The target was methylated-DNA--[protein]-cysteine S-methyltransferase from Magnetobacterium.

Target sequence: MLLLLFGDKASVIVYYDGIDSPIGVVYVVFEGEVLKAVTLERPRCVAHSVSPAIRDQFDEYFAGSRVVFDMRFSLEGVTSFCLDVYTALERVPYGNLCTYKELAKWVGVVGGARAVGQALKKNPLPIVIPCHRVIASDGSLGGFLLGLDVKRWLLEKEKTKKEGGSAPSSDLPRKGTSPLDPIFAMLF

Starting minibinder sequence: MEEIIRRFYELLKRRYGDLKVDFEEFYRDYKEGKIDIKRVYLEYGLGSPELKRVFFEWYEEAKKQ

A model of the two together, with the target as the first chain:
């Protein structure tokens, strides 16, 4: 197991900070420099400011000028199935959508839309791992662990991304126009 | 596969500096199932176009097995 690519982390403090946003105060929980949780409910650990570099990323995301987060985070305790789902989901680019059915097909689970939905409900890092980008095949929102009003807001904001800004399209092949396998197309 | 994992390891090393393991140990641990490349990419590679590209090469090669 490669939990430690670096030296020591023995003296790591768990703390949270609150980031004002259009969806309310977004609480981010860190252990040292590692993101552990994103939530709208005030955490019970000690309050401490995150670095300006971390705060700027969230501010930029909510302002619409950032489409990719660049930070370390922890998926400790996440099952192999959830990792598969989050891997697929992490590849759904800003301003794009996929369905529970498509995601289940990509991760190879028979009848798996419900299982995918459960994995998304367990996402410790909503927004950063973009579970909000998954909707039902009929176009309805389905569920969202931060609430459907928040999901709707995030989707509407991402839909209107800056056309003249720093688009993330350089990371994505243009072949993702096939509705049958949008996740696979985005990987290539 | 070994070359893909080597490039992934070298990009991690370039991005994070000296790692606690050398490539031979990293690759051995990968082959023994002690390292999950998906978890390493998600936890350490977010925001790196180079790691993302090599991770996707790994992902497609791993599916062939």
């Amino acid at each position: 197991m490669l939990l430690l690519l670096f030296g020591d982390k023995a003296s790591v403090i768990v703390y949270y900070d609150g980031i004002d946003s259009p969806i309310g105060v977004v609480y981010v929980v860190f252990e040292g420099e590692v993101l552990k949780a994103v939530t709208l409910e005030r955490p019970r650990c000690v309050a401490h400011s995150v670095s300006p570099a971390i705060r700027d990323q969230f501010d930029e995301y909510f302002a619409g000028s950032r489409v990719v987060f660049d930070m370390r985070f922890s998926l400790e305790g996440v099952t192999s199935f959830c990792l598969d789902v989050y891997t697929a989901l992490e590849r759904v680019p800003y301003g794009n959508l996929c369905t529970y059915k498509e995601l289940a097909k990509w991760v190879g689970v028979v009848g798996g839309a419900r299982a995918v939905g459960q994995a998304l409900k367990k996402n410790p890092l909503p927004i950063v791992i973009p579970c909000h980008r998954v909707i039902a095949s009929d176009g309805s929102l389905g569920g969202f662990l931060l609430g459907l009003d928040v999901k709707r807001w995030l989707l509407e904001k991402e839909k209107t991304k800056k056309e003249g800004g720093s688009a993330p399209s350089s990371d994505l092949p243009r072949k993702g126009t096939s509705p049958l396998d949008p996740i696979f197309a985005m990987l290539f | 596969m070994e070359e893909i994992i080597r490039r992934f390891y070298e990009l991690l090393k370039r991005r994070y500096g000296d790692l606690k393991v050398d490539f031979e140990e990293f690759y051995r641990d990968y082959k023994e199932g002690k390292i999950d490349i998906k978890r390493v990419y998600l936890e350490y590679g977010l925001g790196s176009p180079e790691l993302k590209r090599v991770f996707f090469e790994w992902y497609e090669e791993a599916k062939k097995q």

All structures and effects on binding described here were computed, not measured.

## Variant 1: Positions 26, 38 and 43

F26A + K38T + E43W was predicted to destabilize the complex relative to the starting design, the initial reference, and gave no reliable pose. In binder helix 3, Lys38 had formed a salt bridge with target Asp84, while Glu43 had hydrogen-bonded to the backbone of target Phe73 and Leu75. Binder Phe26 had no consistent contact. Lost polar pairing was a plausible but unisolated cause.

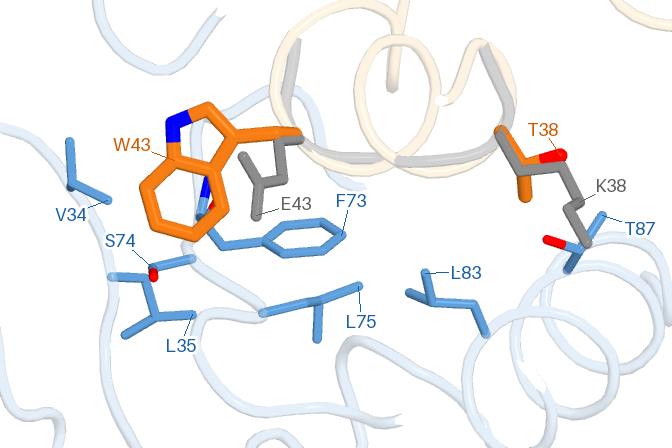
E43W and K38T overlaid on the reference pose near target Phe73, Leu75 and Leu83, with old side chains gray, new ones orange and target residues blue. Throughout, dashed lines are the polar contacts of just the one model drawn; the text counts only contacts that most of the models share.

## Variant 2: Position 36

D36W was predicted to destabilize the complex, leaving the binder's placement uncertain. Binder Asp36, in the loop before helix 3, had only grazed target Leu83, and so faint a contact did not explain the result.

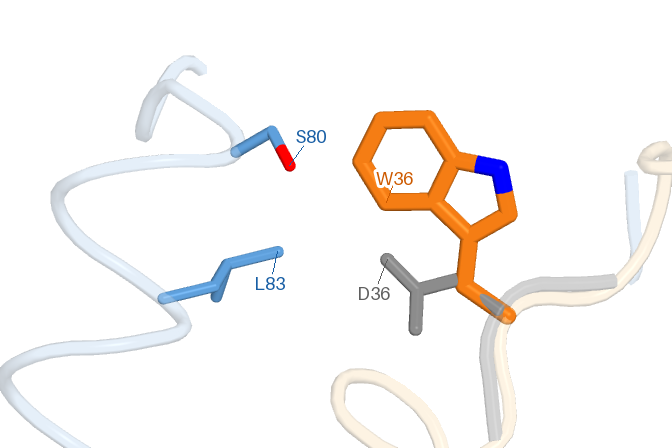
D36W overlaid on the reference pose beside target Ser80 and Leu83.

## Variant 3: Positions 43, 55 and 60

The prediction for E43S + F55Y + E60R was a less stable complex with no dependable pose. Serine may have been too short to reach the target Leu75 backbone as binder Glu43 had. In binder helix 4, Phe55 had rested against target Thr87, whereas Glu60 had no regular partner. Their effects could not be separated.

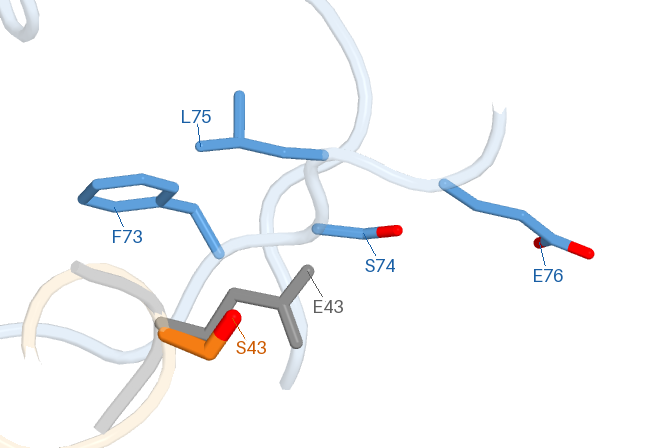
E43S overlaid on the reference pose near target Phe73, Ser74 and Leu75.

## Variant 4: Positions 16, 20 and 34

Y16M + K20N + K34L was predicted to destabilize the complex, and its arrangement remained unclear. Among these binder loop residues, Tyr16 had lain against target Phe6 and Arg72, Lys20 had run along target Leu5 to Gly7 with a main-chain hydrogen bond to Leu5, and Lys34 had brushed target Met1. Losing the aromatic ring or the long Lys20 side chain could have loosened the packing.

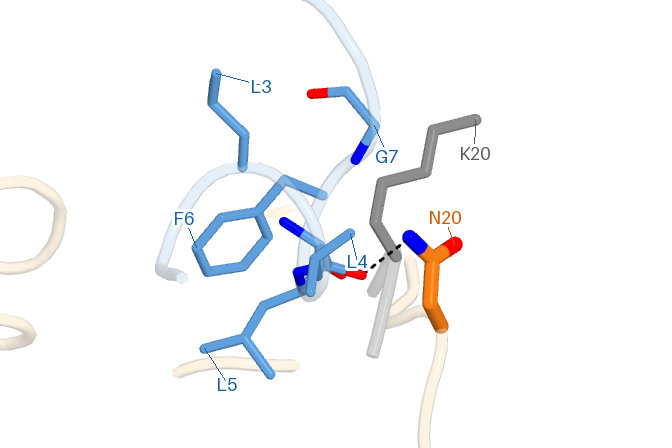
K20N beside target Leu5, Phe6 and Gly7.

## Variant 5: Positions 38, 42 and 55

Destabilization was the computed outcome of K38I + L42R + F55L, which yielded no trustworthy pose. Isoleucine could not reproduce the salt bridge from binder Lys38 to target Asp84. Arginine put a charge where binder Leu42, in helix 3, had nestled against target Leu75, Tyr86 and Thr87, and binder position 55 lost its ring beside target Thr87. Any of these could have contributed.

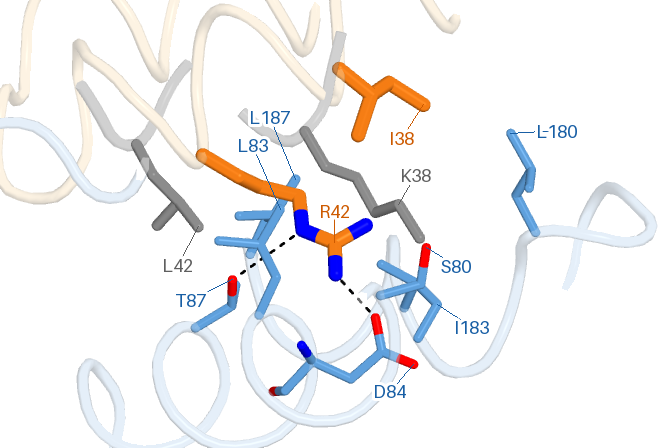
L42R and K38I near target Leu83, Asp84 and Thr87.

## Variant 6: Positions 16, 41 and 43

With Y16M + Y41K + E43V, the complex was predicted to be less stable, and its geometry was unresolved. The binder gave up the Tyr16 ring beside target Phe6 and the Glu43 carboxylate beside target Leu75. Binder Tyr41, in helix 3, had met target Glu90 only marginally, and a potentially complementary lysine there did not rescue the combination.

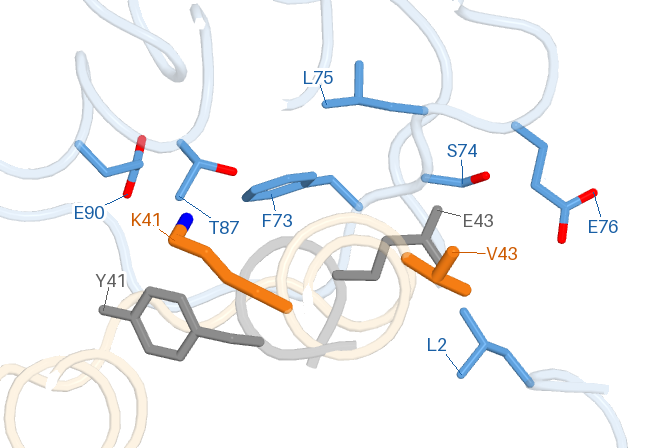
E43V and Y41K near target Phe73, Leu75 and Glu90.

## Variant 7: Positions 19, 36 and 43

L19R + D36E + E43N was predicted to destabilize the complex and left the pose in doubt. Binder loop residues Leu19 and Asp36 had only skimmed target Leu5 and Leu83, respectively. Asparagine kept binder position 43 polar, but may have lacked the reach or charge that suited glutamate to the target Leu75 backbone.

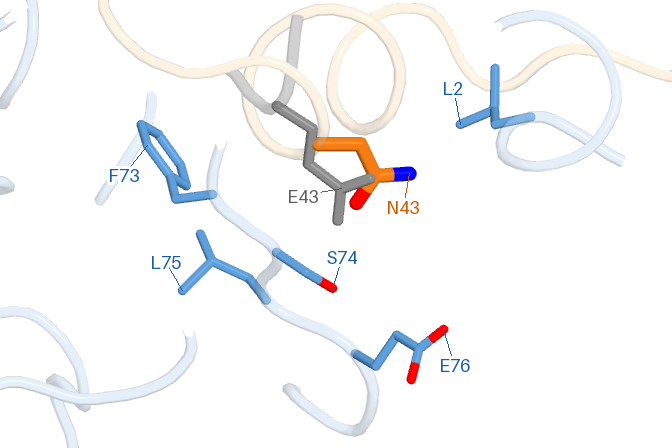
E43N near target Phe73, Ser74 and Leu75.

## Variant 8: Position 43

On its own, E43L was predicted to destabilize the complex, with no credible pose. Leucine could in principle cover target Phe73 and Ser74 as binder Glu43 had, but its side chain could not accept a hydrogen bond from the target Leu75 backbone. This suggested that nonpolar contact alone was insufficient.

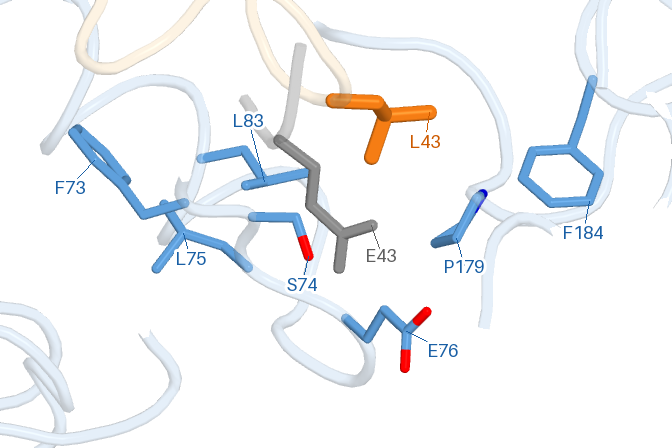
E43L near target Phe73, Ser74 and Leu75.

## Variant 9: Position 56

F56Y lowered the predicted stability of the complex, and the binder could not be placed reliably. Binder Phe56, in helix 4, had leaned against target Arg91. Tyrosine retained the ring and added only a hydroxyl, so the known contact offered no clear explanation.

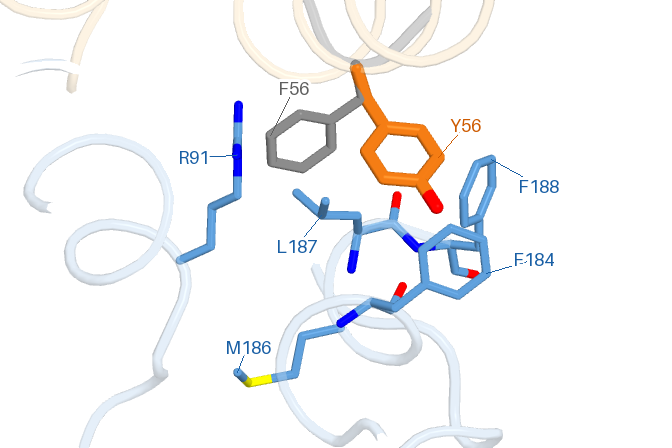
F56Y overlaid on the reference pose near target Arg91 and Leu187.

## Variant 10: Position 42

L42V was predicted to destabilize the complex, without a well-defined pose. Binder Leu42 had spanned target Leu75 in a loop and target Tyr86 and Thr87 in a helix. The shorter, beta-branched valine probably filled that space less well, and it is also less favorable in a helix.

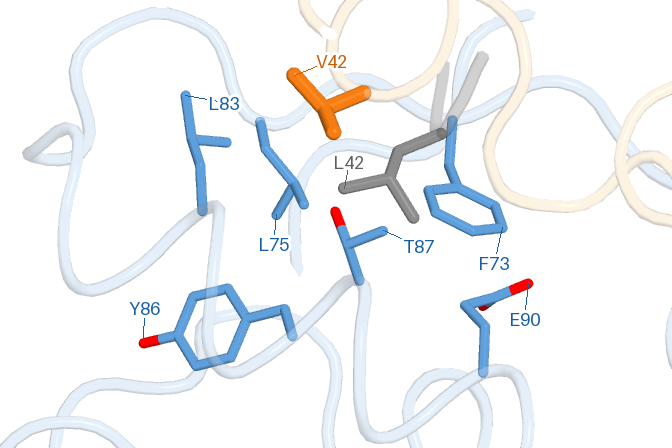
L42V among target Leu75, Tyr86 and Thr87.

## Variant 11: Position 43

A less stable complex was predicted for E43W alone, whose pose was unreliable. Tryptophan removed the carboxylate with which binder Glu43 had engaged the target Leu75 backbone, and added bulk beside target Phe73 and Ser74. Every replacement at this position was consistent with a need for a hydrogen-bond acceptor of glutamate's length.

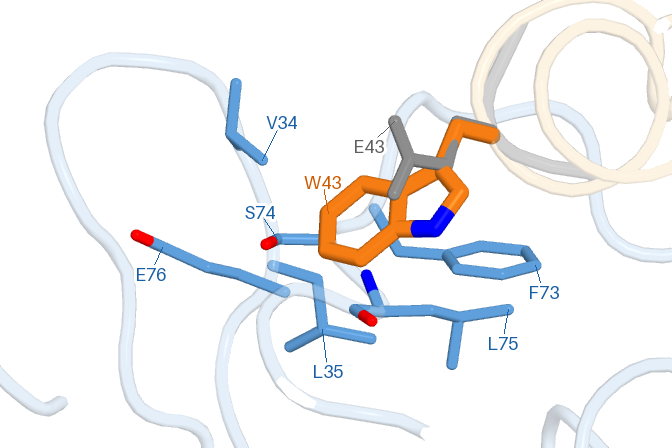
E43W overlaid on the reference pose near target Phe73, Ser74 and Leu75.

## Variant 12: Position 42

L42Y was predicted to destabilize the complex and produced no convincing arrangement. The rigid ring may have fitted poorly where binder Leu42 had met target Leu75, Tyr86 and Thr87. Together with the valine and arginine variants, this pointed to a site suited to a medium-sized aliphatic side chain.

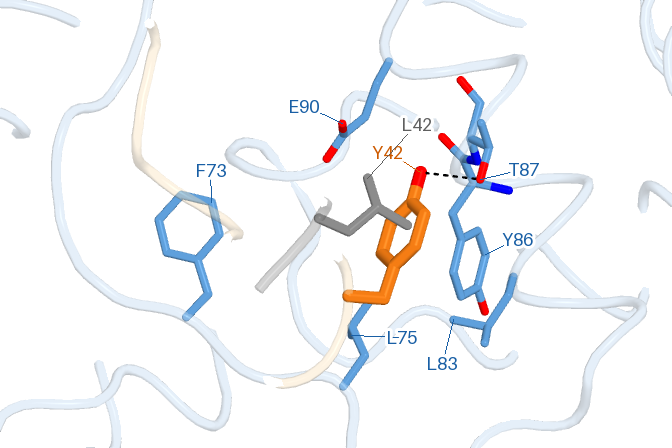
L42Y among target Leu75, Tyr86 and Thr87.

## Variant 13: Position 46

L46R was predicted to stabilize the complex greatly, and this variant became the reference. Binder Leu46, in the loop after helix 3, had lain against target Phe73 and Glu90. Arginine kept that packing while adding a salt bridge to Glu90 and a hydrogen bond to the backbone of target Val128. Its nonpolar stem and charged tip apparently suited this mixed surface, outweighing the lost contact between binder Leu42 and target Thr87.

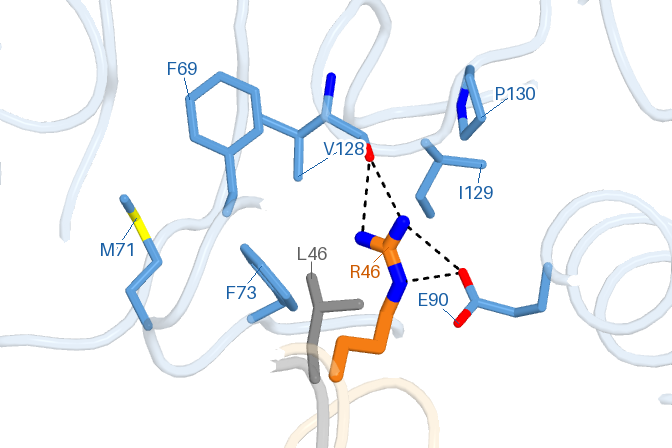
L46R near target Phe73, Glu90 and Val128.

## Variant 14: Position 46

R46F was predicted to destabilize the complex, so arginine was retained. Phenylalanine still contacted target Phe73 and Glu90, but lost the salt bridge and the bond to target Val128. Binder Lys52 paired with target Glu90 instead, and binder Leu42 regained target Thr87 as binder Tyr59 lost it. These adjustments did not compensate, supporting a role for arginine's polar tip.

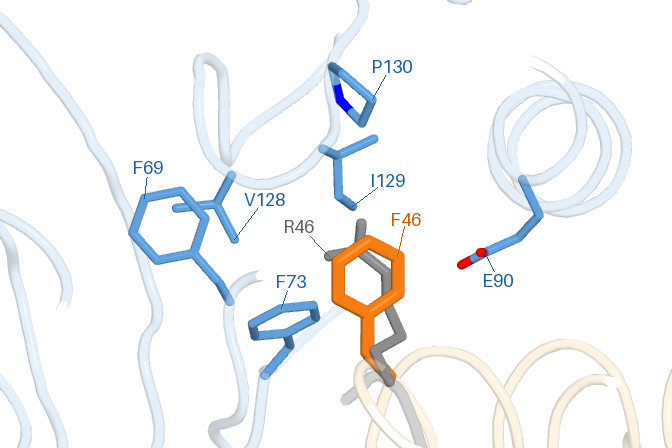
R46F near target Phe73, Glu90 and Val128.

## Variant 15: Positions 19, 29 and 56

Together, L19V + D29E + F56W were predicted to stabilize the complex, and all were carried into the new reference. Binder Trp56 covered target Glu90 and Arg91, as Phe56 had in the preceding reference. Binder position 19 exchanged packing against target Phe6 for light contact with target Leu4 and Leu5, while position 29, in helix 2, remained without a consistent partner. Binder Lys38 and Leu42 gained contact with target Thr87, but other contacts disappeared and binder Lys63 approached the like-charged target Arg91. No single replacement could be credited.

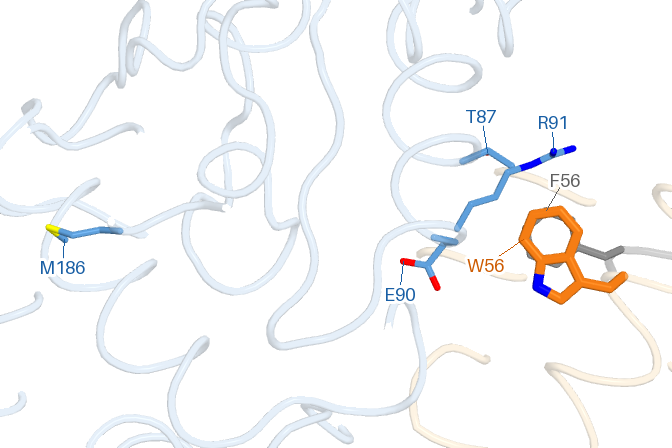
F56W near target Thr87, Glu90 and Arg91.

## Variant 16: Position 47

Strong destabilization was predicted for G47N. Binder Gly47 had sat in a loop, just within reach of target Val68, Phe69 and Asp70. Asparagine hydrogen-bonded to Asp70 and the Phe69 backbone, but the binder shifted. Its Glu43 lost the main-chain bond to target Phe73, its Tyr16 left target Arg72, and its Lys38 moved from target Thr87 toward Ser80 and Leu83. Accommodating a side chain here apparently cost more than the new bonds returned.

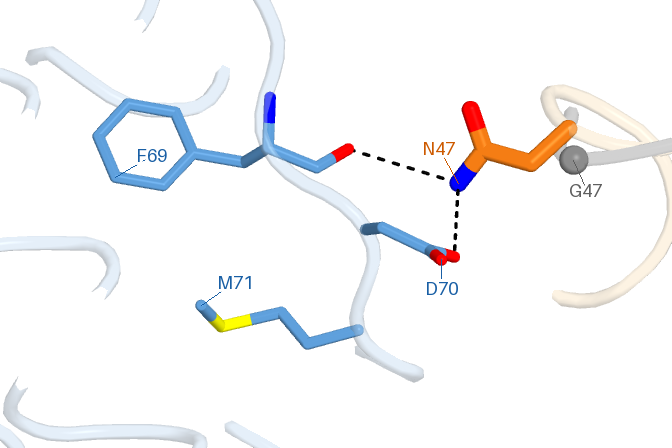
G47N near target Phe69, Asp70 and Met71, with the old binder overlaid on the new pose.

## Variant 17: Position 17

G17S was predicted to stabilize the complex and was carried forward. Neither glycine nor serine at this binder loop position made lasting contact with the target. However, binder Asp18 gained a salt bridge with target Arg72, binder Glu29 and Val40 reached target Leu4 and Leu5, respectively, and binder Lys63 was no longer near target Arg91. Serine may have acted indirectly by restricting the loop's conformation.

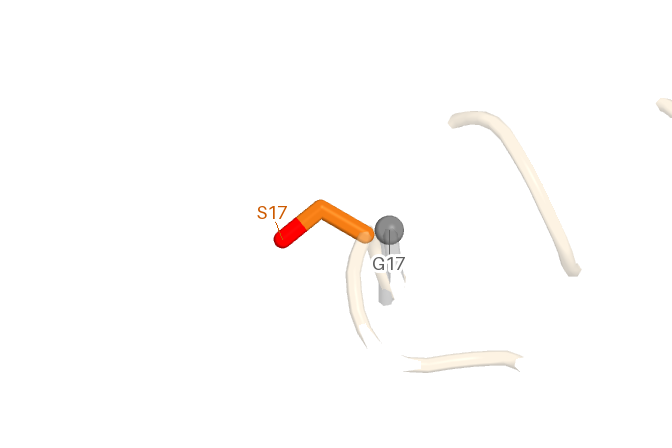
G17S, with no target residue close enough to be drawn.

## Variant 18: Positions 18, 20 and 56

D18W + K20D + W56T was predicted to destabilize the complex severely. Binder position 18 lost its contacts with target Arg72 and Phe6, only grazing target Asp8. Position 20 lost its main-chain bond to target Leu5 and its packing against Leu5 and Phe6, while position 56 traded target Arg91 for Leu187. Binder Tyr16 also separated from target Phe6. The loop seemed to have lost its hold, although the replacements' contributions could not be distinguished.

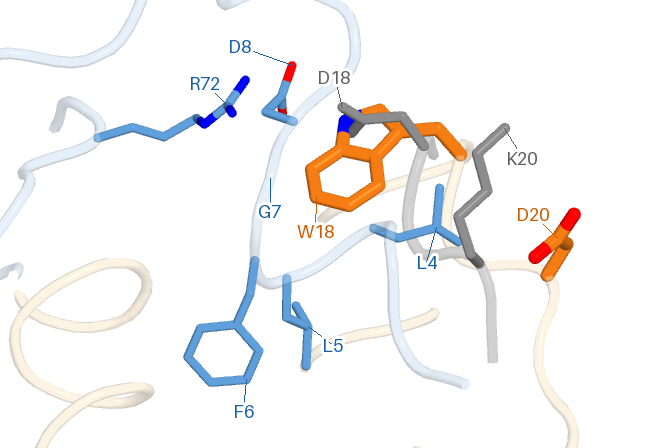
D18W and K20D near target Leu5, Phe6, Asp8 and Arg72.

## What the predictions favored

The best design was variant 17, which carried G17S + L19V + D29E + L46R + F56W. It was predicted to form a far more stable complex than the starting design, with a confidently modelled interface.

Final sequence: MEEIIRRFYELLKRRYSDVKVDFEEFYREYKEGKIDIKRVYLEYGRGSPELKRVFWEWYEEAKKQ

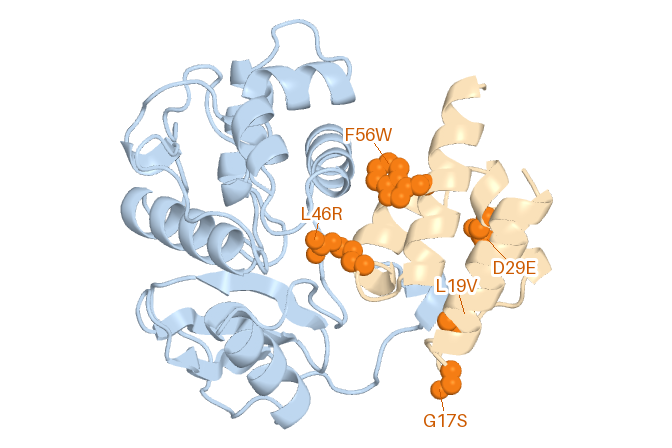
The whole final complex, with the target pale blue, the binder pale orange and side chains that differ from the start as orange spheres.

The predictions favored a binder anchored by helix 3 and the following loop. Binder position 42 called for leucine against target Leu75, Tyr86 and Thr87, and position 43 for glutamate along the target Phe73 to Leu75 backbone. Arginine at binder position 46, joining target Phe73, Glu90 and Val128, gave the largest predicted gain. Binder Lys38 paired with target Asp84, and binder Arg39 bonded to the backbone of target Leu75 and Val78, although neither was tested alone.

On the flanks, the favored design placed binder Tyr16, Val19, Lys20 and Tyr44 against target Phe6, with binder Asp18 opposite target Arg72 and Ser17 in the same loop. Aromatic residues at binder positions 55, 56 and 59 covered target Thr87 and Arg91.

Among binder replacements, the predictions argued against smaller or bulkier residues at position 42, loss of glutamate at 43, purely nonpolar residues at 46, tryptophan at 36 and tyrosine at 56. They also favored keeping glycine at 47, where asparagine's added hydrogen bonds came with a displaced interface.